Designing a nanobody against an XdhC/CoxI family protein

A site that mixes acids, an aromatic ring and exposed backbone poses a compound problem: a binder must cover the nonpolar surface while compensating polar groups for the water they lose. On this XdhC/CoxI family protein from Actinomycetes, a helix presents a tyrosine among glutamates, beside a strand and loop rich in glycine and serine. All structures and outcomes here are computed, not measured.

Target sequence: MQDVLADLVKIWRSGGTAGVGTVVRTFSSAPRSPGAYMVVAPDGSVSGSVSGGCVESAVYELATETIQTGKPTLTRYGVSDDDAFAVGLTCGGTIDIFTEAISEKTFSDLGLVAEAIADHRPVAVATVIAHTVADEVGRRLVITPDDVSGTLGSSRMDGAVVDDARGLLASGRSEVLSYGPNGQRRGEGMAVFVASHAPRPRMLVFGAIDFAAAVAEQG

Starting nanobody: QGQLVESGGGLVQPGGSLRLSCADAGDISNILFKAWYRQAPGKERELVARIFKSGRTEYADFVKGRFTISRDNAKSTLYLQMNSLKPEDTAMYYCARLDLDSSGRGKFYWGQGTRVTVSA

A model of the two together, with the target as the first chain:
């Protein structure tokens, strides 16, 4: 398994810009879960996958354009067989891909995320993937159980999203949340993808470690 | 898997033209793009032009409208039409293809290259 995050961080630390396509929503029998992503380097190299081969060529091309324009795009693939032929998708599922340019300028806190993951500390990344005001797309929060970095533009928006993201992080789930344009919990106009990076579940890690320790004590 | 085989290089005067060809009989179902790269003596290999699966093209800045990449999918052939050639275009020219494997890794395939020399 290639470490896609390590590839992204290398580009980011070198001062480069990566094109990144992320699965943010899936319907029916989509090949990858929300949070899977594909990284395109400025030199054209690529790592990661969003669909197991179905739409990667389309996402790759869009990601290379996005490096140049800096304009993020939310694209739906695979609504029907006719739509699949139009974009080359034959997988049968439907997926929403958010494609963006990632650099020190557009994601200044990526280093914090990478450090948290390397240290096995929980972290969530909340990204505005759709908004009635186009310039708001790409705004981001980095959220831990105890701290928050970044802003979506107001304490109201930040507060609502942080609370919801912490709930998702605690359950280890990644999903799109819907809000009104200013963070209203009931409404439409702002969509936020929360990517959760939880360490192994306490129960799974606890069980494995405790079993090994118990066996050693008995021996 | 067919090899990429370039042809059409040679010696040409400044201001002249050449057309490079690349035969590539490989399966293109997983292709991301086909491209021409070049490497001048003492320099790193650099992209000249590429054509994506969709047919969209991109060119290096130094091309400045002088070169045109094209393909004939029925003949499995990639072309580079080079016009208004300059001495600084002297290089080994490589045909390349980037495929995506089933695990999401990019894999380059390279030809052996064809030499282009631009001198009086």
């Amino acid at each position: 398994m290639q470490d896609v995050l390590a590839d992204l961080v290398k580009i980011w630390r070198s001062g480069g810009t990566a094109g990144v396509g992320t699965v943010v929503r899936t319907f029916s029998s989509a090949p990858r879960s929300p949070g899977a992503y594909m990284v395109v380097a400025p030199d054209g190299s690529v790592s990661g996958s969003v669909s197991g081969g179905c739409v990667e060529s389309a996402v790759y091309e869009l990601a290379t354009e996005t490096i140049q324009t800096g304009k993020p795009t939310l694209t739906r693939y695979g609504v029907s067989d006719d739509d699949a032929f139009a974009v080359g998708l034959t997988c049968g599922g439907t997926i929403d891909i958010f494609t963006e340019a990632i650099s020190e300028k557009t994601f200044s806190d990526l280093g914090l995320v990478a450090e948290a993951i390397a240290d096995h500390r929980p972290v969530a990344v909340a990204t505005v993937i759709a908004h009635t005001v186009a310039d708001e797309v790409g705004r981001r929060l980095v959220i831990t159980p105890d701290d928050v970095s970044g802003t979506l533009g107001s304490s109201r928006m930040d507060g609502a999203v942080v609370d919801d993201a912490r709930g998702l992080l605690a359950s280890g789930r990644s999903e799109v949340l819907s809000y009104g344009p200013n963070g209203q919990r009931r409404g439409e106009g702002m969509a936020v993808f929360v990517a959760s990076h939880a360490p192994r579940p306490r129960m799974l890690v606890f069980g494995a470690i405790d079993f090994a320790a118990a066996v050693a004590e008995q021996g | 898997q067919g090899q990429l085989v370039e042809s059409g290089g040679g010696l040409v005067q400044p201001g002249g033209s050449l057309r490079l060809s690349c035969a590539d009989a490989g399966d293109i179902s997983n292709i991301l793009f086909k491209a021409w790269y070049r490497q001048a003596p003492g320099k790193e290999r650099e992209l000249v032009a590429r054509i994506f699966k969709s047919g969209r093209t991109e060119y290096a800045d130094f091309v400045k409208g002088r070169f045109t990449i094209s393909r004939d999918n029925a003949k499995s052939t990639l072309y580079l039409q080079m016009n208004s050639l300059k001495p600084e275009d002297t290089a080994m020219y490589y045909c390349a293809r980037l495929d995506l494997d089933s695990s999401g890794r990019g894999k380059f395939y390279w030809g052996q290259g064809t030499r282009v020399t631009v001198s009086a």

Numbering is sequential along each chain and follows no antibody scheme. Target residues are labelled as such; all others belong to the nanobody, which meets the site through its loops CDR1, CDR2 and CDR3. Each candidate is compared with its parent, the best design so far.

1. The first candidate is F52L+G104S. Phe52 in CDR2 lies against target Tyr60 and Glu61, while Gly104 in CDR3 shares a backbone hydrogen bond with target Gly48. Due to this pair, the predicted interaction is undermined, and the parent stays. No reliable pose emerges. Leucine may cover the helix less well than a ring, or serine may hinder the backbone pairing.

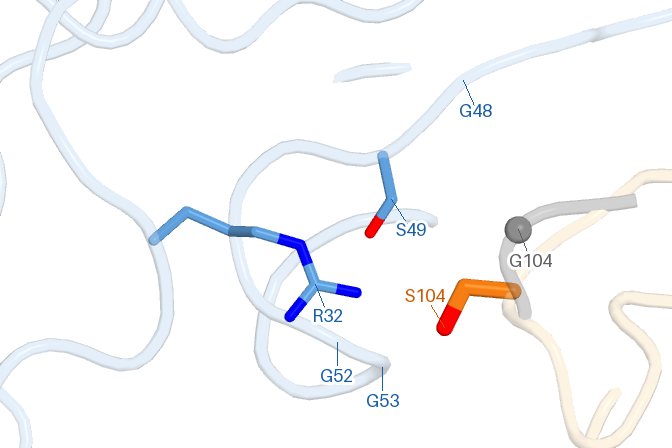
G104S near target Arg32, Gly48, Ser49 and Gly52, with the old residue gray, the new one orange and the target's residues blue. Only one of the repeated predictions is pictured each time, with dashes for its possible hydrogen bonds; the text follows the consensus of the predictions, so the two can differ.

2. F52Y+G106S adds a hydroxyl to the same ring and a side chain to CDR3's Gly106, which grazes target Val46. Should both be adopted, the target is expected to be held more weakly. The binding geometry is uncertain, though either new hydroxyl could be costly to bury without a partner.

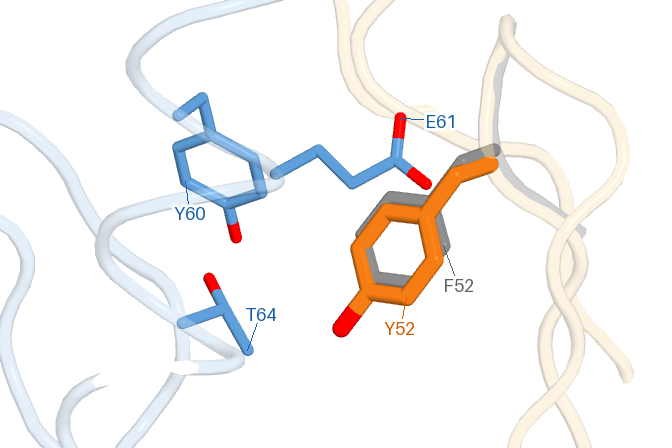
F52Y beside target Tyr60, Glu61 and Thr64.

3. R50M+K53L removes two positive charges from CDR2. Arg50 lightly touches target Gly44, Tyr60 and Thr64, and Lys53 rests on target Ser57. The predicted effect on binding is negative. The candidate cannot be placed with confidence, but less positive charge plausibly means less attraction to the acidic helix.

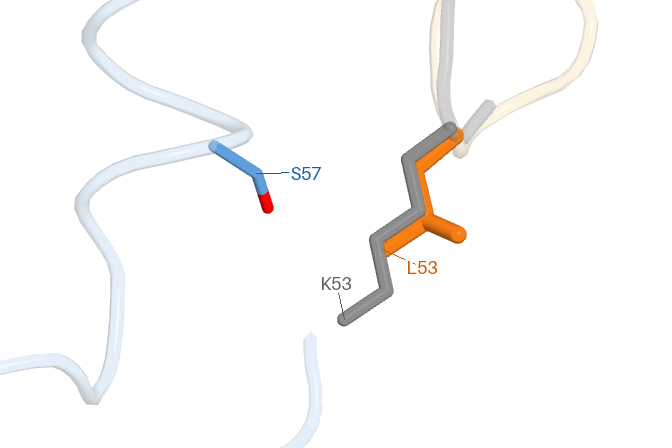
K53L beside target Ser57.

4. S54Y+R105M replaces CDR2's Ser54, hydrogen-bonded to target Glu61, and CDR3's Arg105, which brushes target Gln2. The predicted outcome is a loss of affinity. The new contacts are unresolved; tyrosine may be too long to reproduce serine's hydrogen bond.

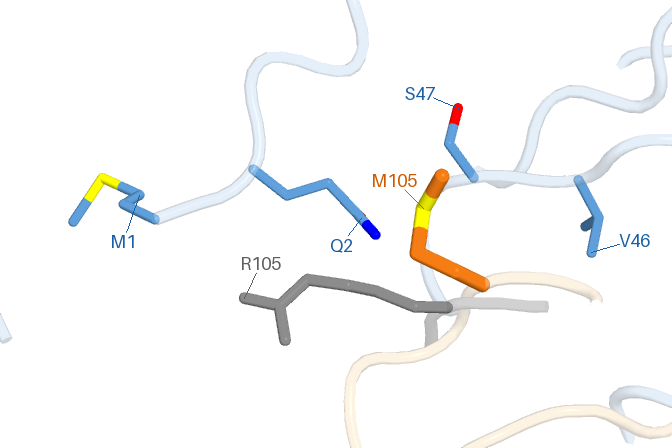
R105M near target Met1, Gln2, Val46 and Ser47.

5. F52M+R56H changes the ring on target Tyr60 and Glu61, along with CDR2's Arg56, which forms salt bridges to target Glu61 and Glu65. With these substitutions, the modelled interaction is undermined. No dependable pose results. Histidine, shorter and mostly uncharged, is probably a poor replacement between two carboxylates.

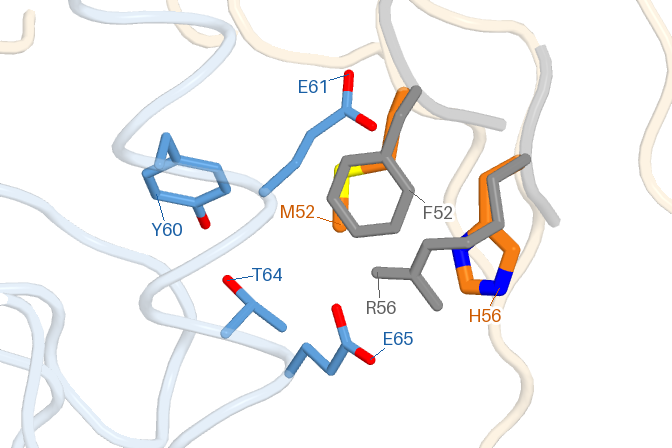
F52M+R56H against target Tyr60, Glu61, Thr64 and Glu65.

6. S54R+R56Y alters both polar partners of target Glu61, in effect moving the arginine along CDR2. If it is adopted, the predicted hold on the target weakens. The arrangement is uncertain, but since net charge is preserved, the result suggests that charge alone is insufficient.

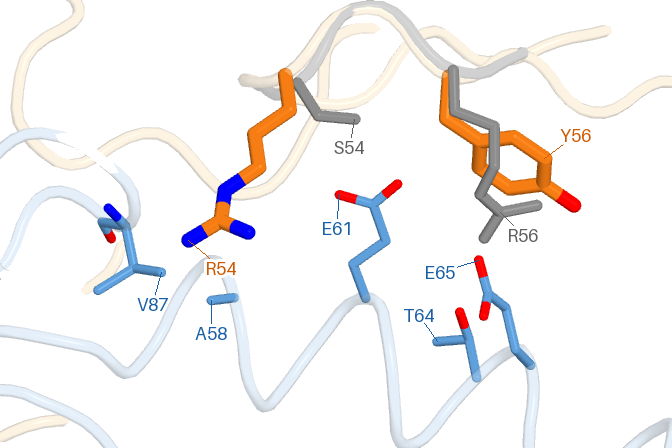
S54R+R56Y laid onto the parent's pose, near target Glu61, Thr64 and Glu65.

7. G104Y+F108W enlarges two CDR3 residues: Gly104, paired with the backbone of target Gly48, and Phe108, which has no steady contact. The computed effect on binding is positive, and this candidate becomes the parent. Tyr104 keeps the pairing, packs against target Ser49 and Gly52, and hydrogen-bonds to the latter's backbone. Trp108 just reaches target Asp43. Either larger ring could be responsible.

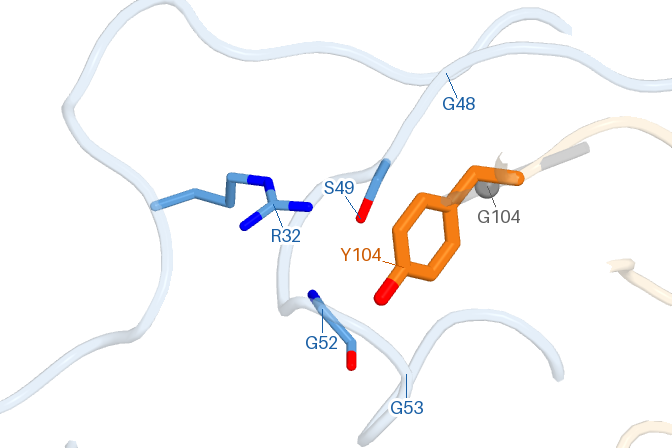
G104Y near target Arg32, Gly48, Ser49 and Gly52.

8. Y104P+R105G replaces that tyrosine on the target loop and Arg105, which in this parent forms a salt bridge with target Asp7. The prediction is a loss of affinity. Pro104 only grazes target Val46, whose backbone now pairs with Gly105. Leu100 in CDR3 loses target Val46, while Phe52 gains target Thr64. Proline has no amide hydrogen to donate, which may help shift the pairing away from target Gly48.

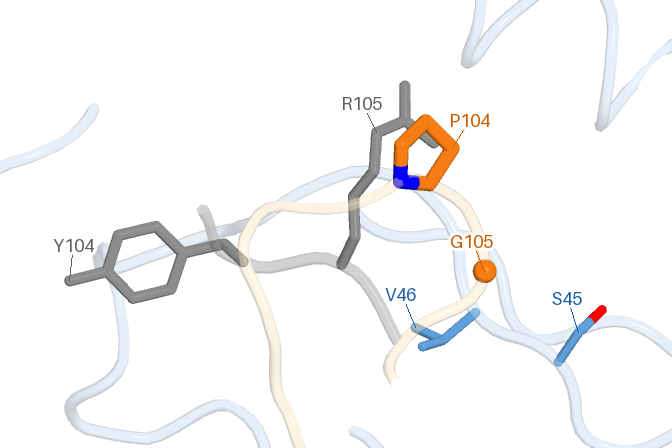
Y104P+R105G near target Ser45 and Val46, with the parent laid onto the new pose.

9. S103G+G106A changes CDR3's Ser103, which has no lasting contact, and Gly106, now paired backbone to backbone with target Val46. Due to these substitutions, the predicted interaction is severely undermined. No trustworthy pose is found. Even a methyl group may crowd the pairing, although added flexibility at position 103 could also cost.

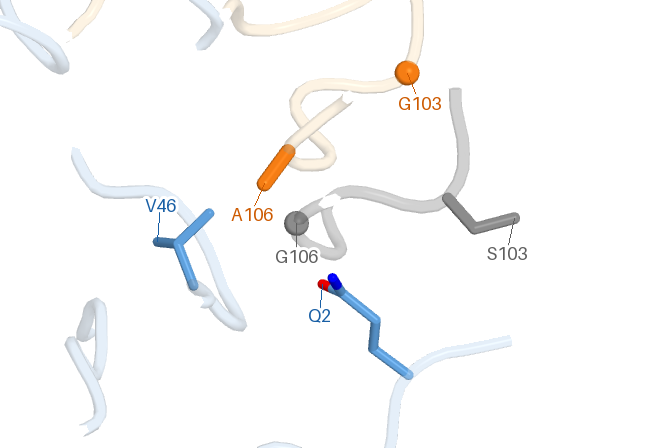
S103G+G106A near target Gln2 and Val46.

10. R50L+R56Y replaces Arg50, at the fringe of target Tyr60 and Thr64, and Arg56, salt-bridged to target Glu61. Should both be adopted, the target is expected to be held far more weakly. The contacts cannot be assigned, but removing two cations beside an acidic helix is a likely cause.

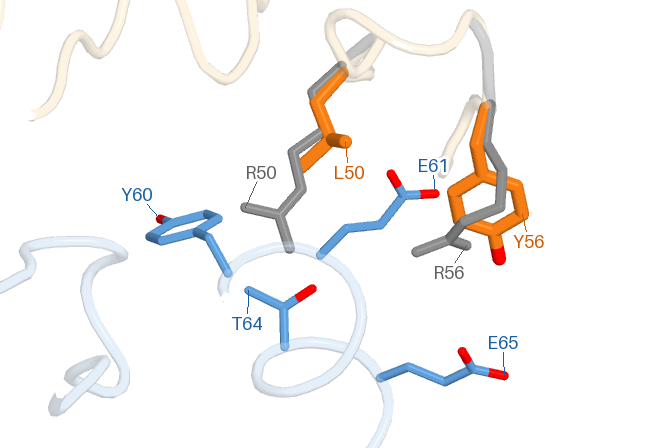
R50L+R56Y laid onto the parent's pose, near target Tyr60, Glu61, Thr64 and Glu65.

11. I31L+Y104G changes CDR1's Ile31, which skims target Ser57, and removes the ring lying on target Ser49 and Gly52. The predicted effect on binding is positive, and both substitutions are carried forward. Leu31 still only skims that serine, Gly104 keeps the bond to target Gly48, and Arg105 loses its salt bridge to target Asp7. These contacts do not explain the gain, but Tyr104 is evidently dispensable in this setting.

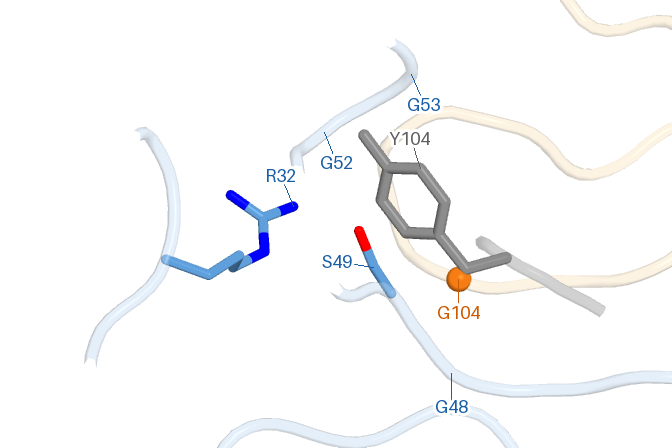
Y104G near target Arg32, Gly48, Ser49 and Gly52.

12. L32I+W108K alters CDR1's Leu32, seated on target Val46, Ser57 and Tyr60, and Trp108, lightly touching target Asp43, Gly44 and Ser45. The predicted outcome is a loss of affinity. Ile32 trades target Val46 for target Glu56, and Lys108 has no stable partner. The backbones of Ile32 and Lys53 bond to target Ser57, Leu100 gains target Ser49, and Arg105 bridges to target Asp3. Lost nonpolar packing may outweigh these additions.

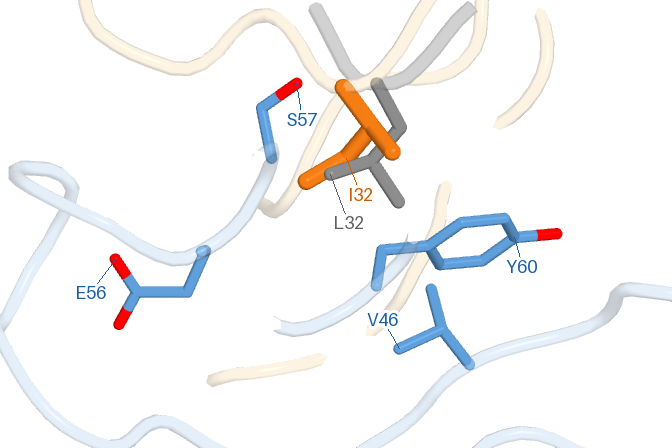
L32I among target Val46, Glu56, Ser57 and Tyr60.

13. T57P+S102T changes CDR2's Thr57, which makes no steady contact, and CDR3's Ser102, which just reaches target Arg32. Due to this pair, the modelled interaction is reinforced, giving a new parent. Thr102 hydrogen-bonds through its backbone to target Arg32 and packs against target Gly52. Pro57 stays off the interface but might stiffen its loop, so the credit cannot be divided.

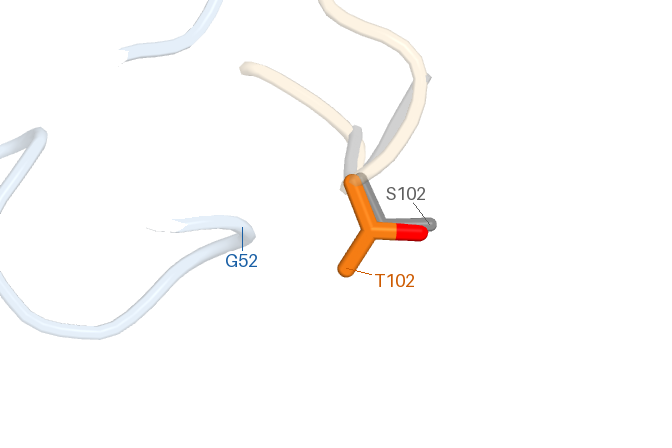
S102T beside target Gly52.

14. R50V+F52E replaces Arg50, bordering target Tyr60 and Thr64, and the ring on target Tyr60 and Glu61. If it is adopted, the predicted hold is much weaker. The nanobody takes a different pose, with Val50 on target Ser57. Glu52 lies along target Cys54 through Ser57, making hydrogen bonds but sitting close to target Glu56. Lost aromatic packing and like-charge repulsion probably both contribute.

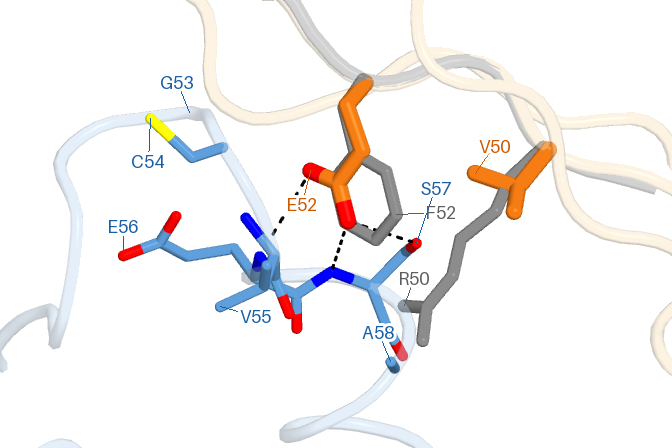
R50V+F52E near target Cys54, Val55, Glu56 and Ser57, with the parent laid onto the new pose.

15. K53T+G106V puts branched residues in place of Lys53, on target Ser57, and Gly106, paired with target Val46. The computed effect on binding is strongly negative. No convincing pose appears. As with serine and alanine, a side chain at position 106 may obstruct the strand, though the lost lysine could matter too.

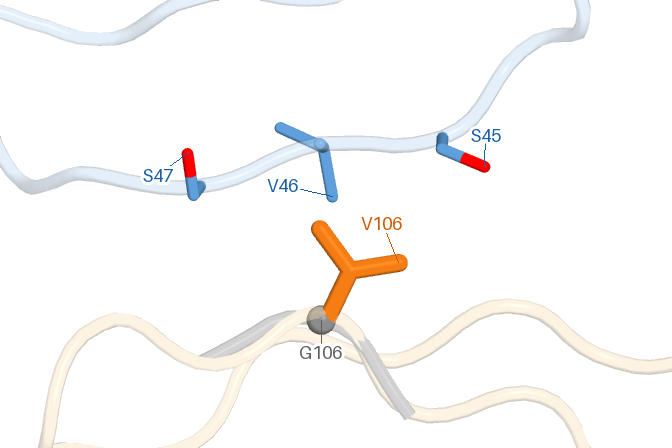
G106V laid onto the parent's pose, beside target Ser45, Val46 and Ser47.

16. F52L+L100V shrinks Phe52, on target Tyr60 and Glu61, and Leu100, on target Met38, Val46 and Glu56. The prediction is a large loss of affinity. Leu52 keeps both partners, but Val100 retains only target Glu56. Leu98 in CDR3 leaves target Tyr60, and Arg56 loses its packing and salt bridge with target Glu61. New hydrogen bonds, from Arg50 to target Tyr60 and from the Ser54 backbone to target Glu61, apparently cannot make up for the looser fit.

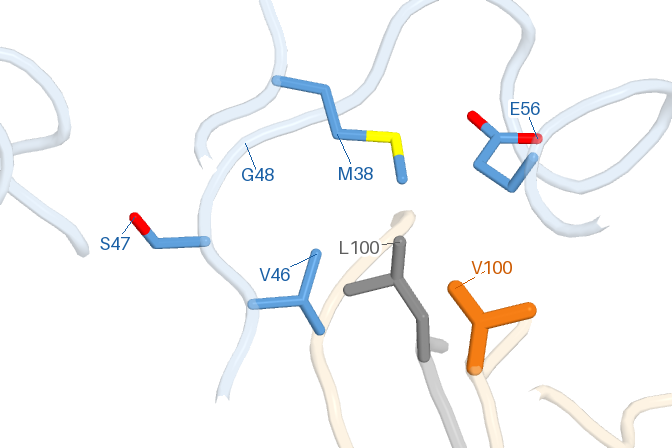
L100V near target Met38, Val46 and Glu56.

17. K53G+E58Q changes Lys53, resting on target Ser57, and CDR2's Glu58, which brushes target Thr64. With these substitutions, the predicted interaction is greatly undermined. Gly53 scarcely meets target Ser57, and Gln58 keeps its marginal contact. Leu32 gains target Glu56 and a backbone hydrogen bond to target Ser57, but Leu100 loses target Met38 and Thr102 loses target Gly52. A more flexible CDR2 may disturb the seating of CDR3.

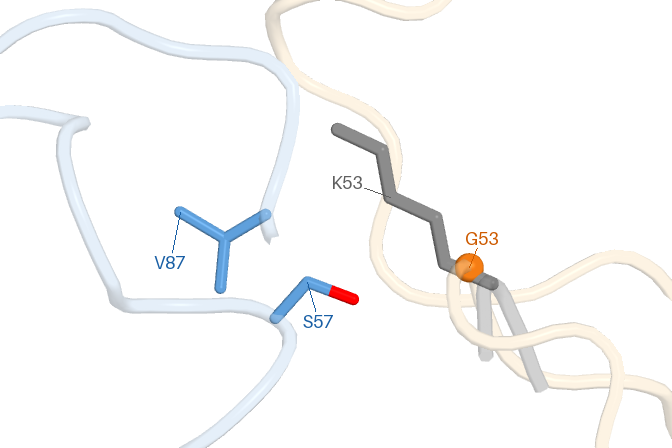
K53G near target Ser57 and Val87.

The best design is candidate 13, which differs from the start by I31L+T57P+S102T+F108W. It is predicted to bind far better than the start, and its interface is modelled with confidence.

Final sequence: QGQLVESGGGLVQPGGSLRLSCADAGDISNLLFKAWYRQAPGKERELVARIFKSGRPEYADFVKGRFTISRDNAKSTLYLQMNSLKPEDTAMYYCARLDLDTSGRGKWYWGQGTRVTVSA

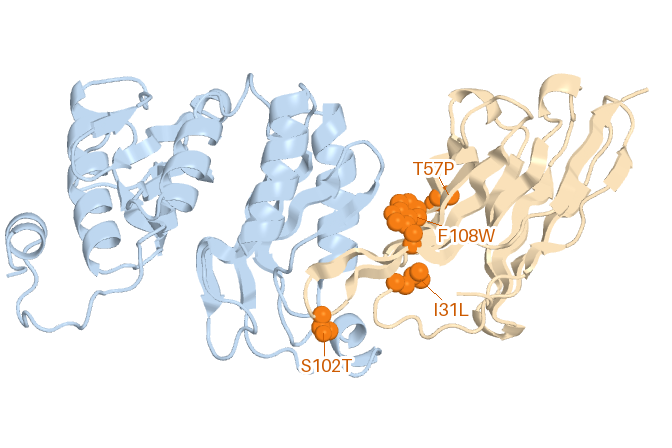
The final complex, with the target pale blue, the nanobody pale orange and the side chains that differ from the start as orange spheres.

Because substitutions come in pairs, preferences at single positions remain inferences. The predictions favor a nonpolar cluster of Leu32, Phe33, Phe52 and Leu98 around target Tyr60, with Leu100 long enough to reach target Met38 and Val46. Along the acidic helix, they favor a small hydrogen-bond donor at position 54 for target Glu61, Arg56 for target Glu61 and Glu65, and keeping Arg50 and Lys53. In CDR3, backbone bonds join Thr102, Gly104 and Gly106 to target Arg32, Gly48 and Val46, respectively. Position 104 accommodates glycine or tyrosine, whereas position 106 appears to need glycine. Leu31, Pro57 and Trp108 accompany predicted gains with little or no direct contact. The changes to avoid are those that accompany predicted losses: removing positive charge from CDR2, replacing Phe52, shortening Leu100, placing proline at position 104 and adding a side chain at position 106.